# Side-chain swaps in a minibinder against a DUF1569 protein

The target was a DUF1569 domain-containing protein from Bacteroidota.

Target sequence: MKNLFDNSTYDEIVHRLEQLRPEMKAQWGVMTPAQMLAHCKEAFKVPLSPVKLPRMFLGYILGPLMKHQLYNDKPWKRNLPTAPNFKIRDERNFDAEKNGLMQLINQFHHAGPDGISKYPHPMFGTFTPEQWGKSMYKHLDHHLTQFGV

Starting binder sequence: MEYTEKEKQEFAKILLEAIENGIMKELLKDMSEEAKRNEAWAVLLVISEYGIVEIEPDDEYLDKIINN

A model of the two together, with the target as the first chain:
């Protein structure tokens, strides 16, 4: 799995996001491009959080079953359920969401392996920097592919 | 550290049984509504990925996990 801390991977993601247009149709699911951008921004808040996020009770039991999937080479299933706090139901401004996501990706990449959160993920527990870099790329790649970019 | 595919499927079966027999509802009953939905999402994710029974991973099924 590619790692978002790598310069070539960062450049790939930026290039793919620049190809996204607000009128594009999802190949699966119901999100618009603007909603997908907003959804991806919510995912970046976890490794960029300045504070510890509350740990989920069943995360201790169920997290280990799923954690490896976040950063392995096996593609995500297309219609997996979205966490309730990452679910975008309202209309979003495409340019605002794109600029916001680009800013978070830039912040993540330039923070580097030592500059991101050391707090546990609420569901999955503690990630290594390598696991963070791979999981953030995998999530972005899944949703960019969702729109053909 | 990683579970086998058979072990993951057995966990999914246990979760499905806990939903159907009301154990999951009892386990979650004293949590806030936000916490219940987050916990039910974790259950839904596991049964969606590893369950042998096809389910629709939507808000209706999430409510079933919480309230059945």
């Amino acid at each position: 799995m590619k790692n978002l801390f790598d310069n070539s991977t960062y450049d790939e993601i930026v290039h793919r996001l620049e190809q996204l247009r607000p009128e594009m149709k999802a190949q699966w699911g119901v999100m618009t491009p603007a909603q997908m951008l907003a959804h991806c921004k919510e995912a970046f808040k976890v490794p960029l959080s300045p504070v510890k996020l509350p740990r989920m009770f069943l995360g201790y039991i169920l997290g280990p079953l799923m954690k490896h999937q976040l950063y392995n080479d096996k593609p995500w299933k297309r219609n997996l359920p979205t966490a309730p706090n990452f679910k975008i139901r309202d209309e979003r401004n495409f340019d605002a969401e794109k600029n916001g996501l680009m800013q978070l990706i830039n912040q993540f990449h330039h923070a580097g392996p030592d500059g991101i959160s050391k707090y546990p993920h609420p569901m999955f527990g503690t990630f290594t920097p390598e696991q963070w870099g791979k999981s953030m790329y995998k999530h972005l790649d899944h949703h960019l592919t969702q729109f053909g970019v | 550290m990683e579970y086998t595919e058979k072990e993951k499927q057995e966990f999914a079966k246990i979760l499905l049984e806990a939903i159907e027999n009301g154990i999951m509802k009892e386990l979650l009953k004293d949590m806030s509504e936000e916490a219940k939905r987050n916990e039910a999402w974790a259950v839904l994710l596991v049964i969606s990925e590893y369950g042998i029974v096809e389910i629709e991973p939507d808000d209706e099924y999430l409510d079933k996990i919480i309230n059945n």

Every structure and effect described here was computed, by comparing predicted complexes, and none was measured.

## Round 1: Leu45Asp and Ser48Ala

In the binder's third helix, Leu45 lay against target Met66, Leu80 and Pro81, and Ser48 made a backbone hydrogen bond to target Lys77. With Leu45Asp and Ser48Ala, predicted binding fell sharply. The variant could not be placed reliably, probably because burying a carboxylate among nonpolar side chains is costly.

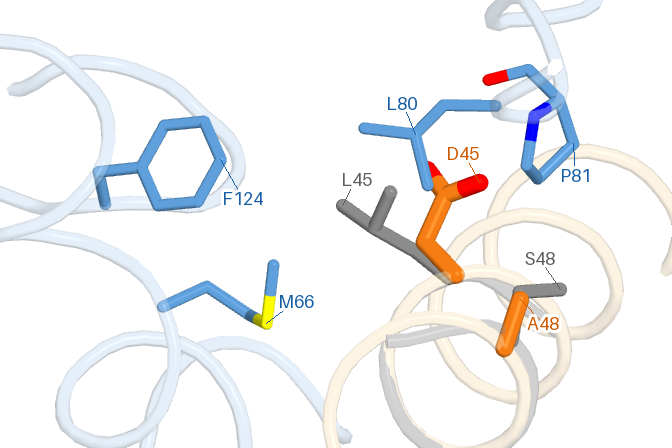
Leu45Asp and Ser48Ala overlaid on the earlier pose, with old side chains gray, new ones orange, and target Met66, Leu80, Pro81 and Phe124 blue. In every panel, a dashed line is a polar contact in that particular model; the discussion ignores those that don't recur across predictions.

## Round 2: Glu49Val and Tyr50Phe

Binder Glu49 formed a salt bridge with target Lys74, Tyr50 hydrogen-bonded to the backbone of target Leu65, and both touched target Met66. Against the starting design, the predicted advantage went to the variant, and both swaps were kept. Those two polar links disappeared, while Val49 reached target Leu80 and Phe50 reached target Gln69. This patch seemed to prefer nonpolar packing, though neither swap was tested alone.

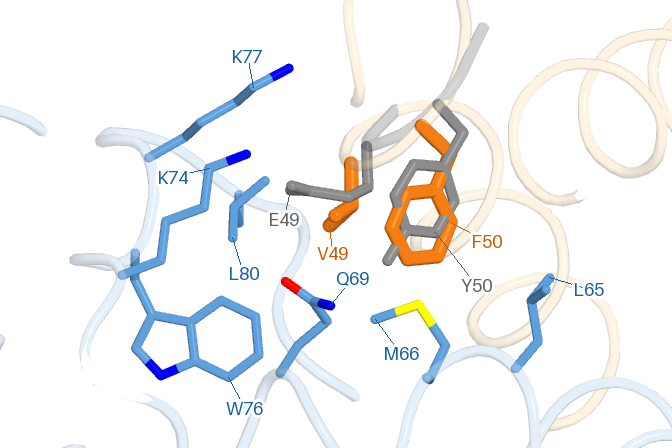
Glu49Val and Tyr50Phe with target Leu65, Met66, Gln69, Lys74 and Leu80.

## Round 3: Phe11Leu and Leu45Ile

Phe11, in the binder's first helix, touched target Leu65, while Leu45 now met target Met66, Pro81 and Phe124. The swaps gave a worse predicted binder. Leu11 kept its contact, but Ile45 exchanged Met66 and Phe124 for target Leu80, suggesting that branching near the backbone fitted this site poorly.

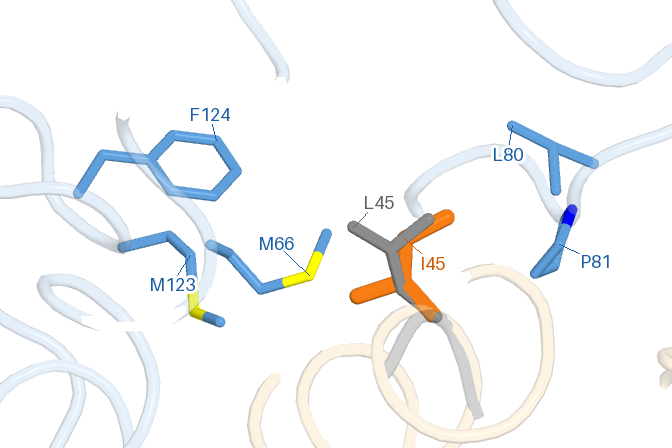
Leu45Ile with target Met66, Leu80, Pro81 and Phe124.

## Round 4: Glu2Leu, Leu45Trp and Pro57Ser

In the binder's loops, Glu2 hydrogen-bonded to target His68 and Pro57 rested on target Pro81, which Leu45 also touched. When all three were swapped, predicted binding went down. Trp45 reached target Leu70 and Trp76, but the hydrogen bonds from binder positions 2 and 48 were lost, as was the contact at 57. Tryptophan may have been too bulky, although its effect was not isolated.

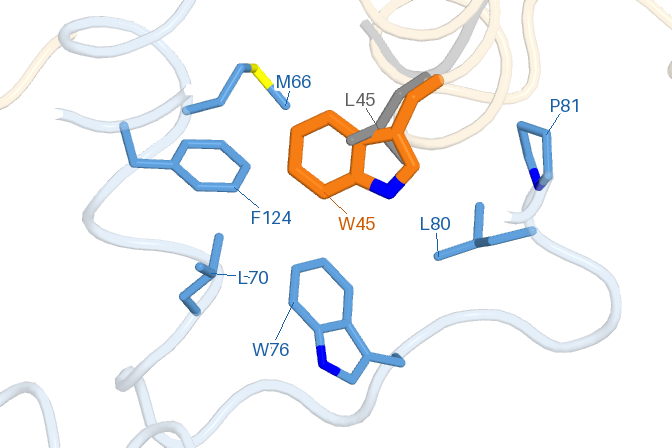
Leu45Trp with target Met66, Leu70, Trp76 and Phe124.

## Round 5: Trp41Val and Pro57Tyr

Binder Trp41 spread across target Met56, Pro81 to Pro84, Met123 and Phe124, and hydrogen-bonded to the backbone of Pro81, the partner of binder Pro57. The prediction strongly favored the best design so far over this variant. No dependable pose emerged, plausibly because valine could replace neither the indole's broad face nor its hydrogen bond.

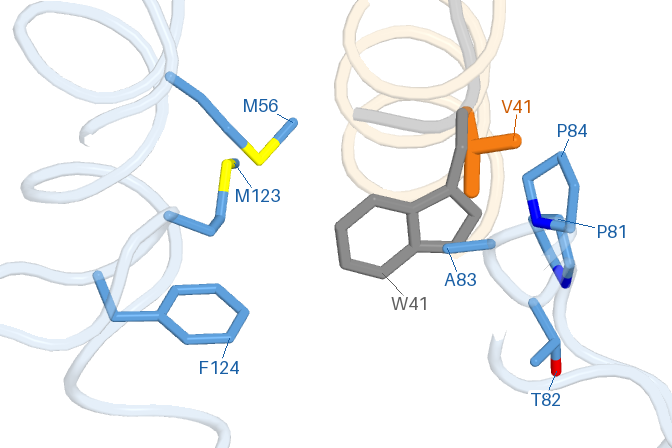
Trp41Val with target Met56, Pro81 to Pro84, Met123 and Phe124.

## Round 6: Leu44Val and Leu45Glu

Both binder leucines touched target Pro81, and Leu45 also met target Met66 and Phe124. Swapping them produced a far worse predicted binder. Its placement was uncertain, as with Asp45, again suggesting that this hydrophobic site rejected an acid.

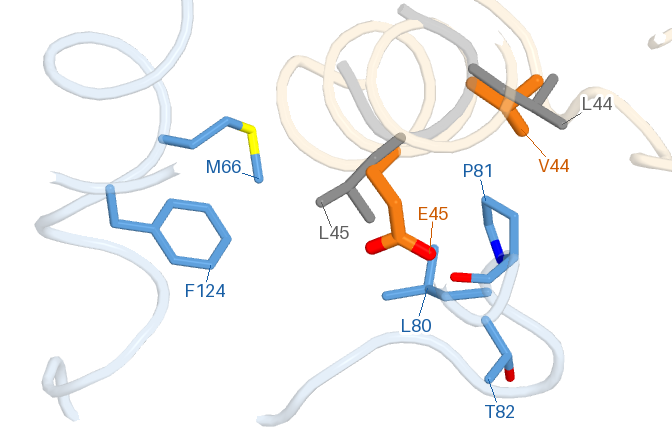
Leu44Val and Leu45Glu overlaid on the earlier pose, with target Met66, Pro81 and Phe124.

## Round 7: Phe11Ile and Asp59Glu

Binder Phe11 lay on target Leu65, and Asp59, in the fourth helix, paired with target Lys87 and Arg89. After the swaps, predicted binding stayed about level, and neither was kept. Ile11 still touched Leu65 and Glu59 preserved both salt bridges, so charge probably mattered more than length at position 59.

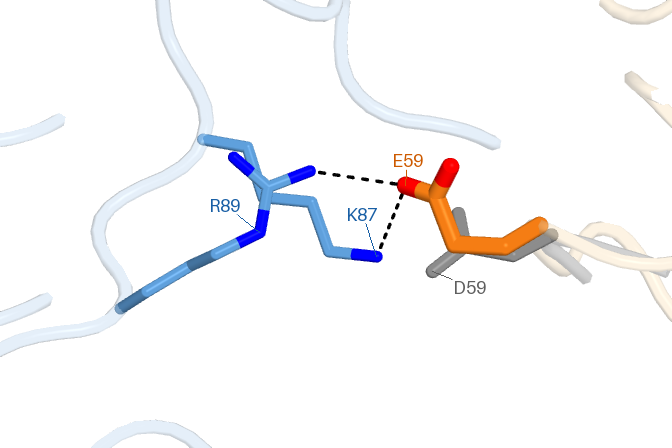
Asp59Glu with target Lys87 and Arg89.

## Round 8: Lys8Ala and Phe11Ala

Binder Lys8 and Phe11 both leaned on target Leu65. The double alanine variant roughly tied with the best design so far in predicted binding and was not adopted. Ala11 still met Leu65, whereas Ala8 only grazed it. Large side chains appeared dispensable at both positions.

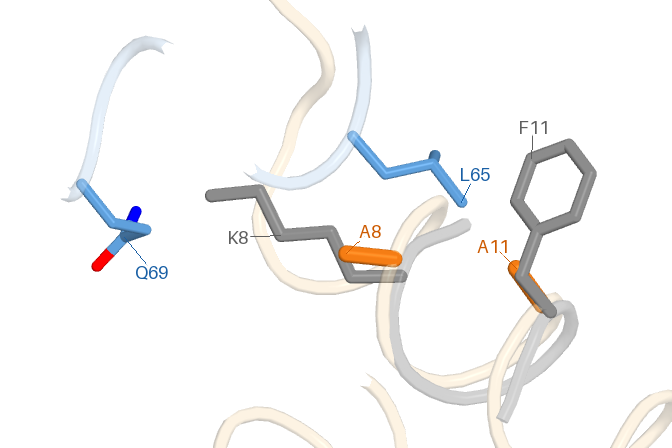
Lys8Ala and Phe11Ala with target Leu65 and Gln69.

## Round 9: Leu45Thr and Ser48Ala

Binder Leu45 sat against target Met66, Pro81 and Phe124, while Ser48 touched Pro81 and bonded to target Lys77. The result was a weaker predicted binder. Ala48 retained the backbone bond, but Thr45 lost Phe124 and scarcely reached the other two, so threonine was probably too small and polar.

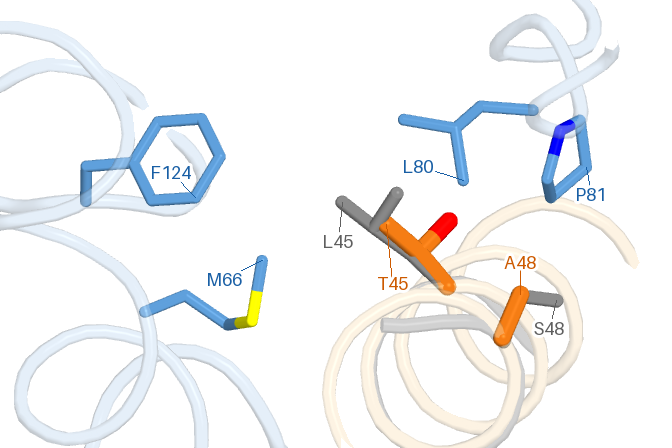
Leu45Thr and Ser48Ala with target Met66, Leu80, Pro81 and Phe124.

## Round 10: Glu39Thr and Trp41Phe

Binder Glu39 hydrogen-bonded to the backbone of target Phe57 and Leu58, and Trp41 to that of target Pro81. With both replaced, predicted binding dropped steeply. No pose could be trusted. Phenylalanine lacks the indole's hydrogen-bond donor and threonine lacks glutamate's reach, so either swap could have been responsible.

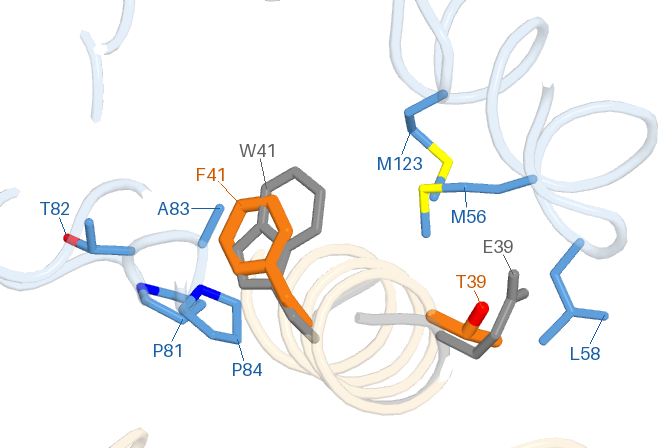
Glu39Thr and Trp41Phe with target Met56, Leu58, Pro81 and Met123.

## Round 11: Tyr3Ser, Phe11Tyr and Glu39Asp

Binder Tyr3 and Phe11 touched target Leu65, and Glu39 lay along target Met56 to Leu58. In predicted binding, the best design so far held the advantage. Tyr11 kept its contact and Asp39 its hydrogen bonds, but Asp39 lost Met56 and Ser3 had no lasting partner. Reduced packing was a likely cause.

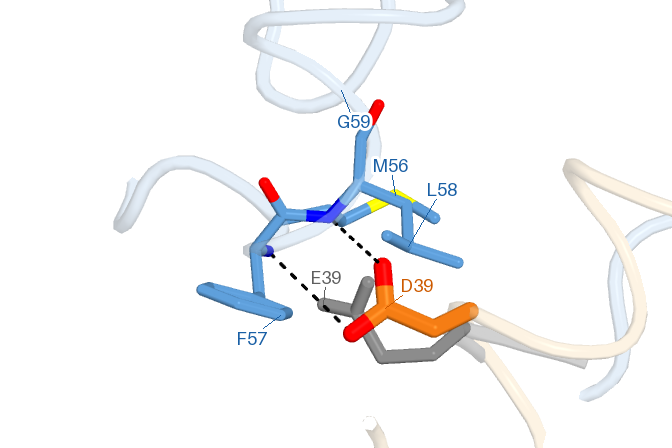
Glu39Asp with target Met56, Phe57, Leu58 and Gly59.

## Round 12: Glu2Asp and Ser48Val

Binder Glu2 bonded to target His68, while Ser48 contacted target Lys77 and Pro81. The swaps brought little change in predicted binding and were set aside. Asp2 bonded to target Gln69 instead, and Val48 kept both contacts, presumably because a backbone bond did not require serine's hydroxyl.

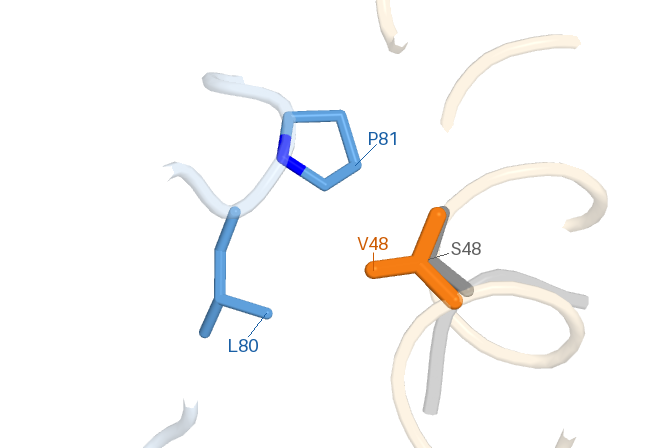
Ser48Val with target Leu80 and Pro81.

## Round 13: Lys8Asn and Ala42Met

Binder Lys8 touched target Leu65, and Ala42, in the third helix, faced target Met123. With these swaps, modelled binding declined. Asn8 only brushed Leu65. Met42 added target Met56, Gly59, Leu62 and Phe124, but binder Trp41 lost Met56 and Phe124, suggesting that methionine crowded its neighbor.

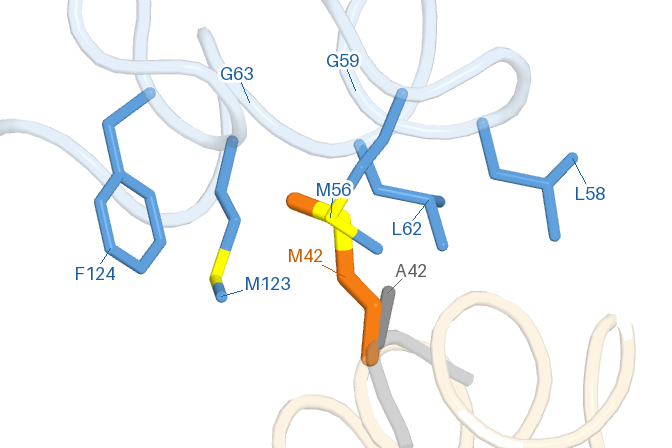
Ala42Met with target Met56, Gly59, Leu62, Met123 and Phe124.

## Round 14: Met24Phe and Asn38Met

Met24, in the binder's second helix, hardly reached target Leu58, and binder Asn38 only skimmed target Met56, Pro84 and Asn85. The variant beat the best design so far in predicted binding, and both swaps were carried forward. Phe24 and Met38 turned those marginal contacts into steady packing, probably by filling gaps with nonpolar surface. Binder Glu5 also gained a salt bridge with target Lys74.

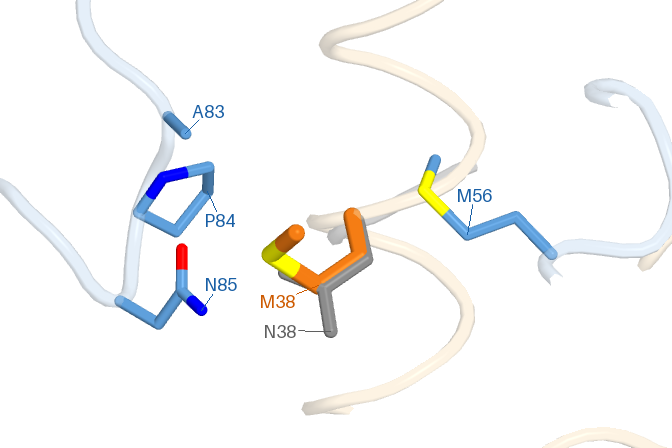
Asn38Met with target Met56, Ala83, Pro84 and Asn85.

## Round 15: Glu5Met and Val49Lys

Binder Glu5 paired with target Lys74, and Val49 nestled among target Met66, Trp76 and Leu80. The swaps made a much poorer predicted binder. Met5 lost the salt bridge, while Lys49 lost Trp76 and brought positive charge to a nonpolar patch flanked by target lysines. Both changes may have contributed.

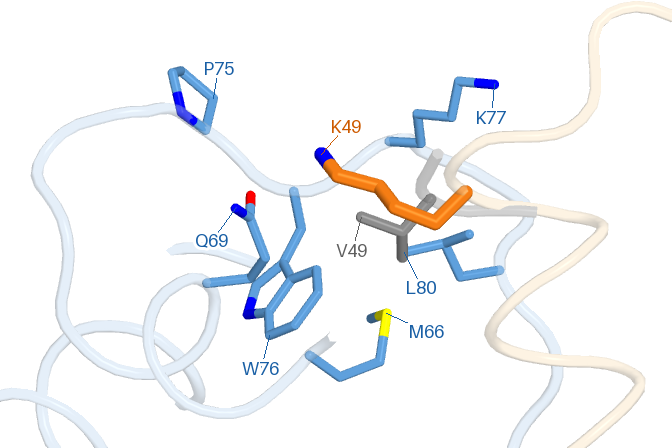
Val49Lys with target Met66, Gln69, Trp76, Lys77 and Leu80.

## Round 16: Glu5Gln and Ala42Val

Binder Glu5 bridged to target Lys74, and Ala42 touched target Met123. On swapping both, predicted binding fell markedly. Gln5 made only glancing contact. Val42 gained target Met56 and Leu62, among others, while binder Trp41 lost the former and Val46 the latter. Crowding again seemed likely, but could not be separated from the missing salt bridge.

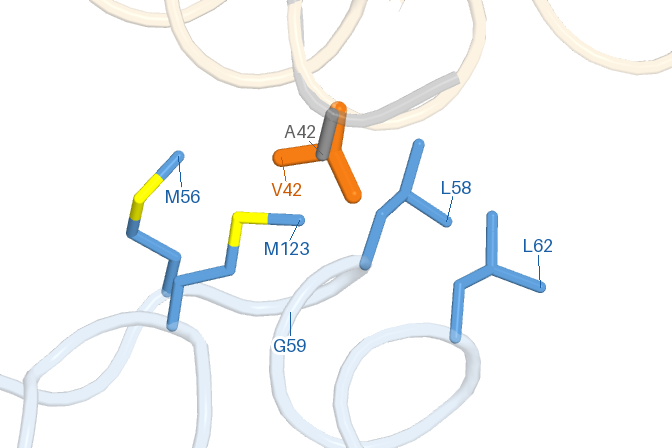
Ala42Val with target Met56, Leu58, Leu62 and Met123.

## Round 17: Glu2Ala, Arg37Phe and Phe50Val

Binder Glu2 bonded to target His68 and Gln69, Arg37 sat near the like-charged target Arg89, and Phe50 covered target Leu65, Met66 and Gln69. The predicted advantage lay heavily with the best design so far. Phe37 found target Pro84, but Ala2 disengaged and Val50 barely reached the surface. These losses apparently outweighed any relief of repulsion.

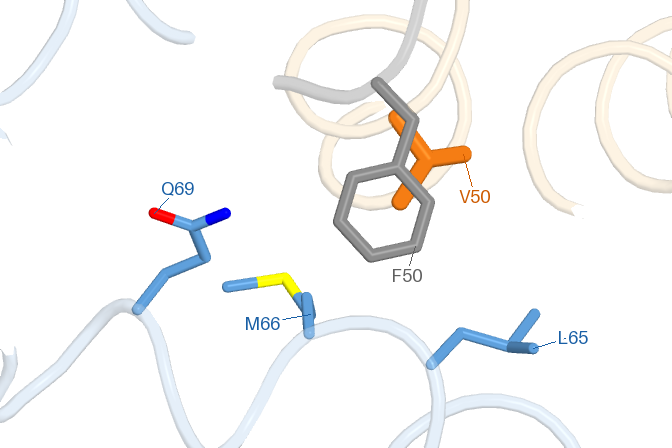
Phe50Val with target Leu65, Met66 and Gln69.

## Round 18: Ile19Val, Leu45Phe and Pro57Asp

Binder Ile19 had no consistent target partner, Leu45 touched target Met66, Pro81 and Phe124, and Pro57 also met Pro81. Together the swaps gave a better predicted binder and were kept. Phe45 retained Met66 and Phe124 and exchanged Pro81 for target Trp76, while binder Asp58 took up contact with Pro81. Neither Val19 nor Asp57 engaged the target steadily. A better aromatic fit was plausible, but no variant isolated it.

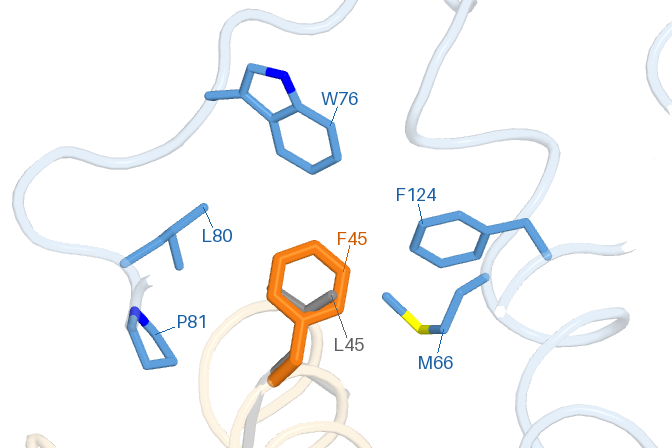
Leu45Phe with target Met66, Trp76, Pro81 and Phe124.

## The final design and what the predictions favored

The best design overall combined Ile19Val, Met24Phe, Asn38Met, Leu45Phe, Glu49Val, Tyr50Phe and Pro57Asp. It was predicted to bind far better than the start, with a confidently modelled interface.

Final binder sequence: MEYTEKEKQEFAKILLEAVENGIFKELLKDMSEEAKRMEAWAVLFVISVFGIVEIEDDDEYLDKIINN

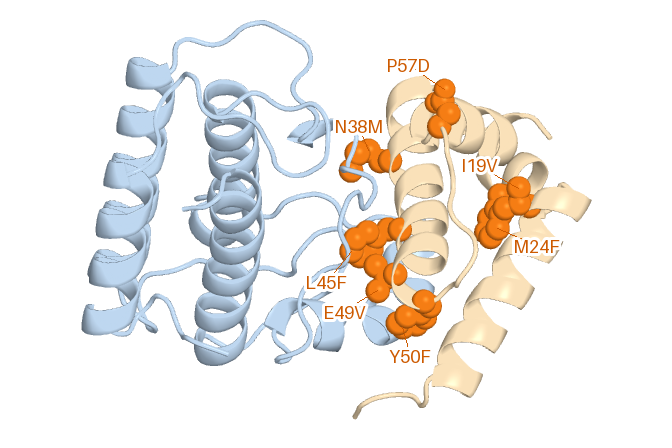
The final complex, with the target pale blue, the binder pale orange and side chains that differ from the start as orange spheres.

The predictions favored a largely nonpolar third helix as the core of the interface. On the binder, this meant tryptophan at 41, a small alanine at 42, phenylalanine or leucine at 45, valine at 49 and phenylalanine at 50, with Met38 and the second helix's Phe24 extending the packing. Around this core, the favored design kept Glu39 against the target backbone, Glu2 near target His68, and acids at 5 and 59 facing target Lys74, Lys87 and Arg89. Binder positions 8, 11 and 48 were more permissive.

The predictions disfavored variants with acids, β-branched residues or tryptophan at binder position 45, lysine at 49, extra bulk at 42, a neutral residue at 5, or shorter side chains at 39 and 41, as well as valine at 50. Because swaps always came in groups, these preferences remained inferences, best supported where several variants agreed.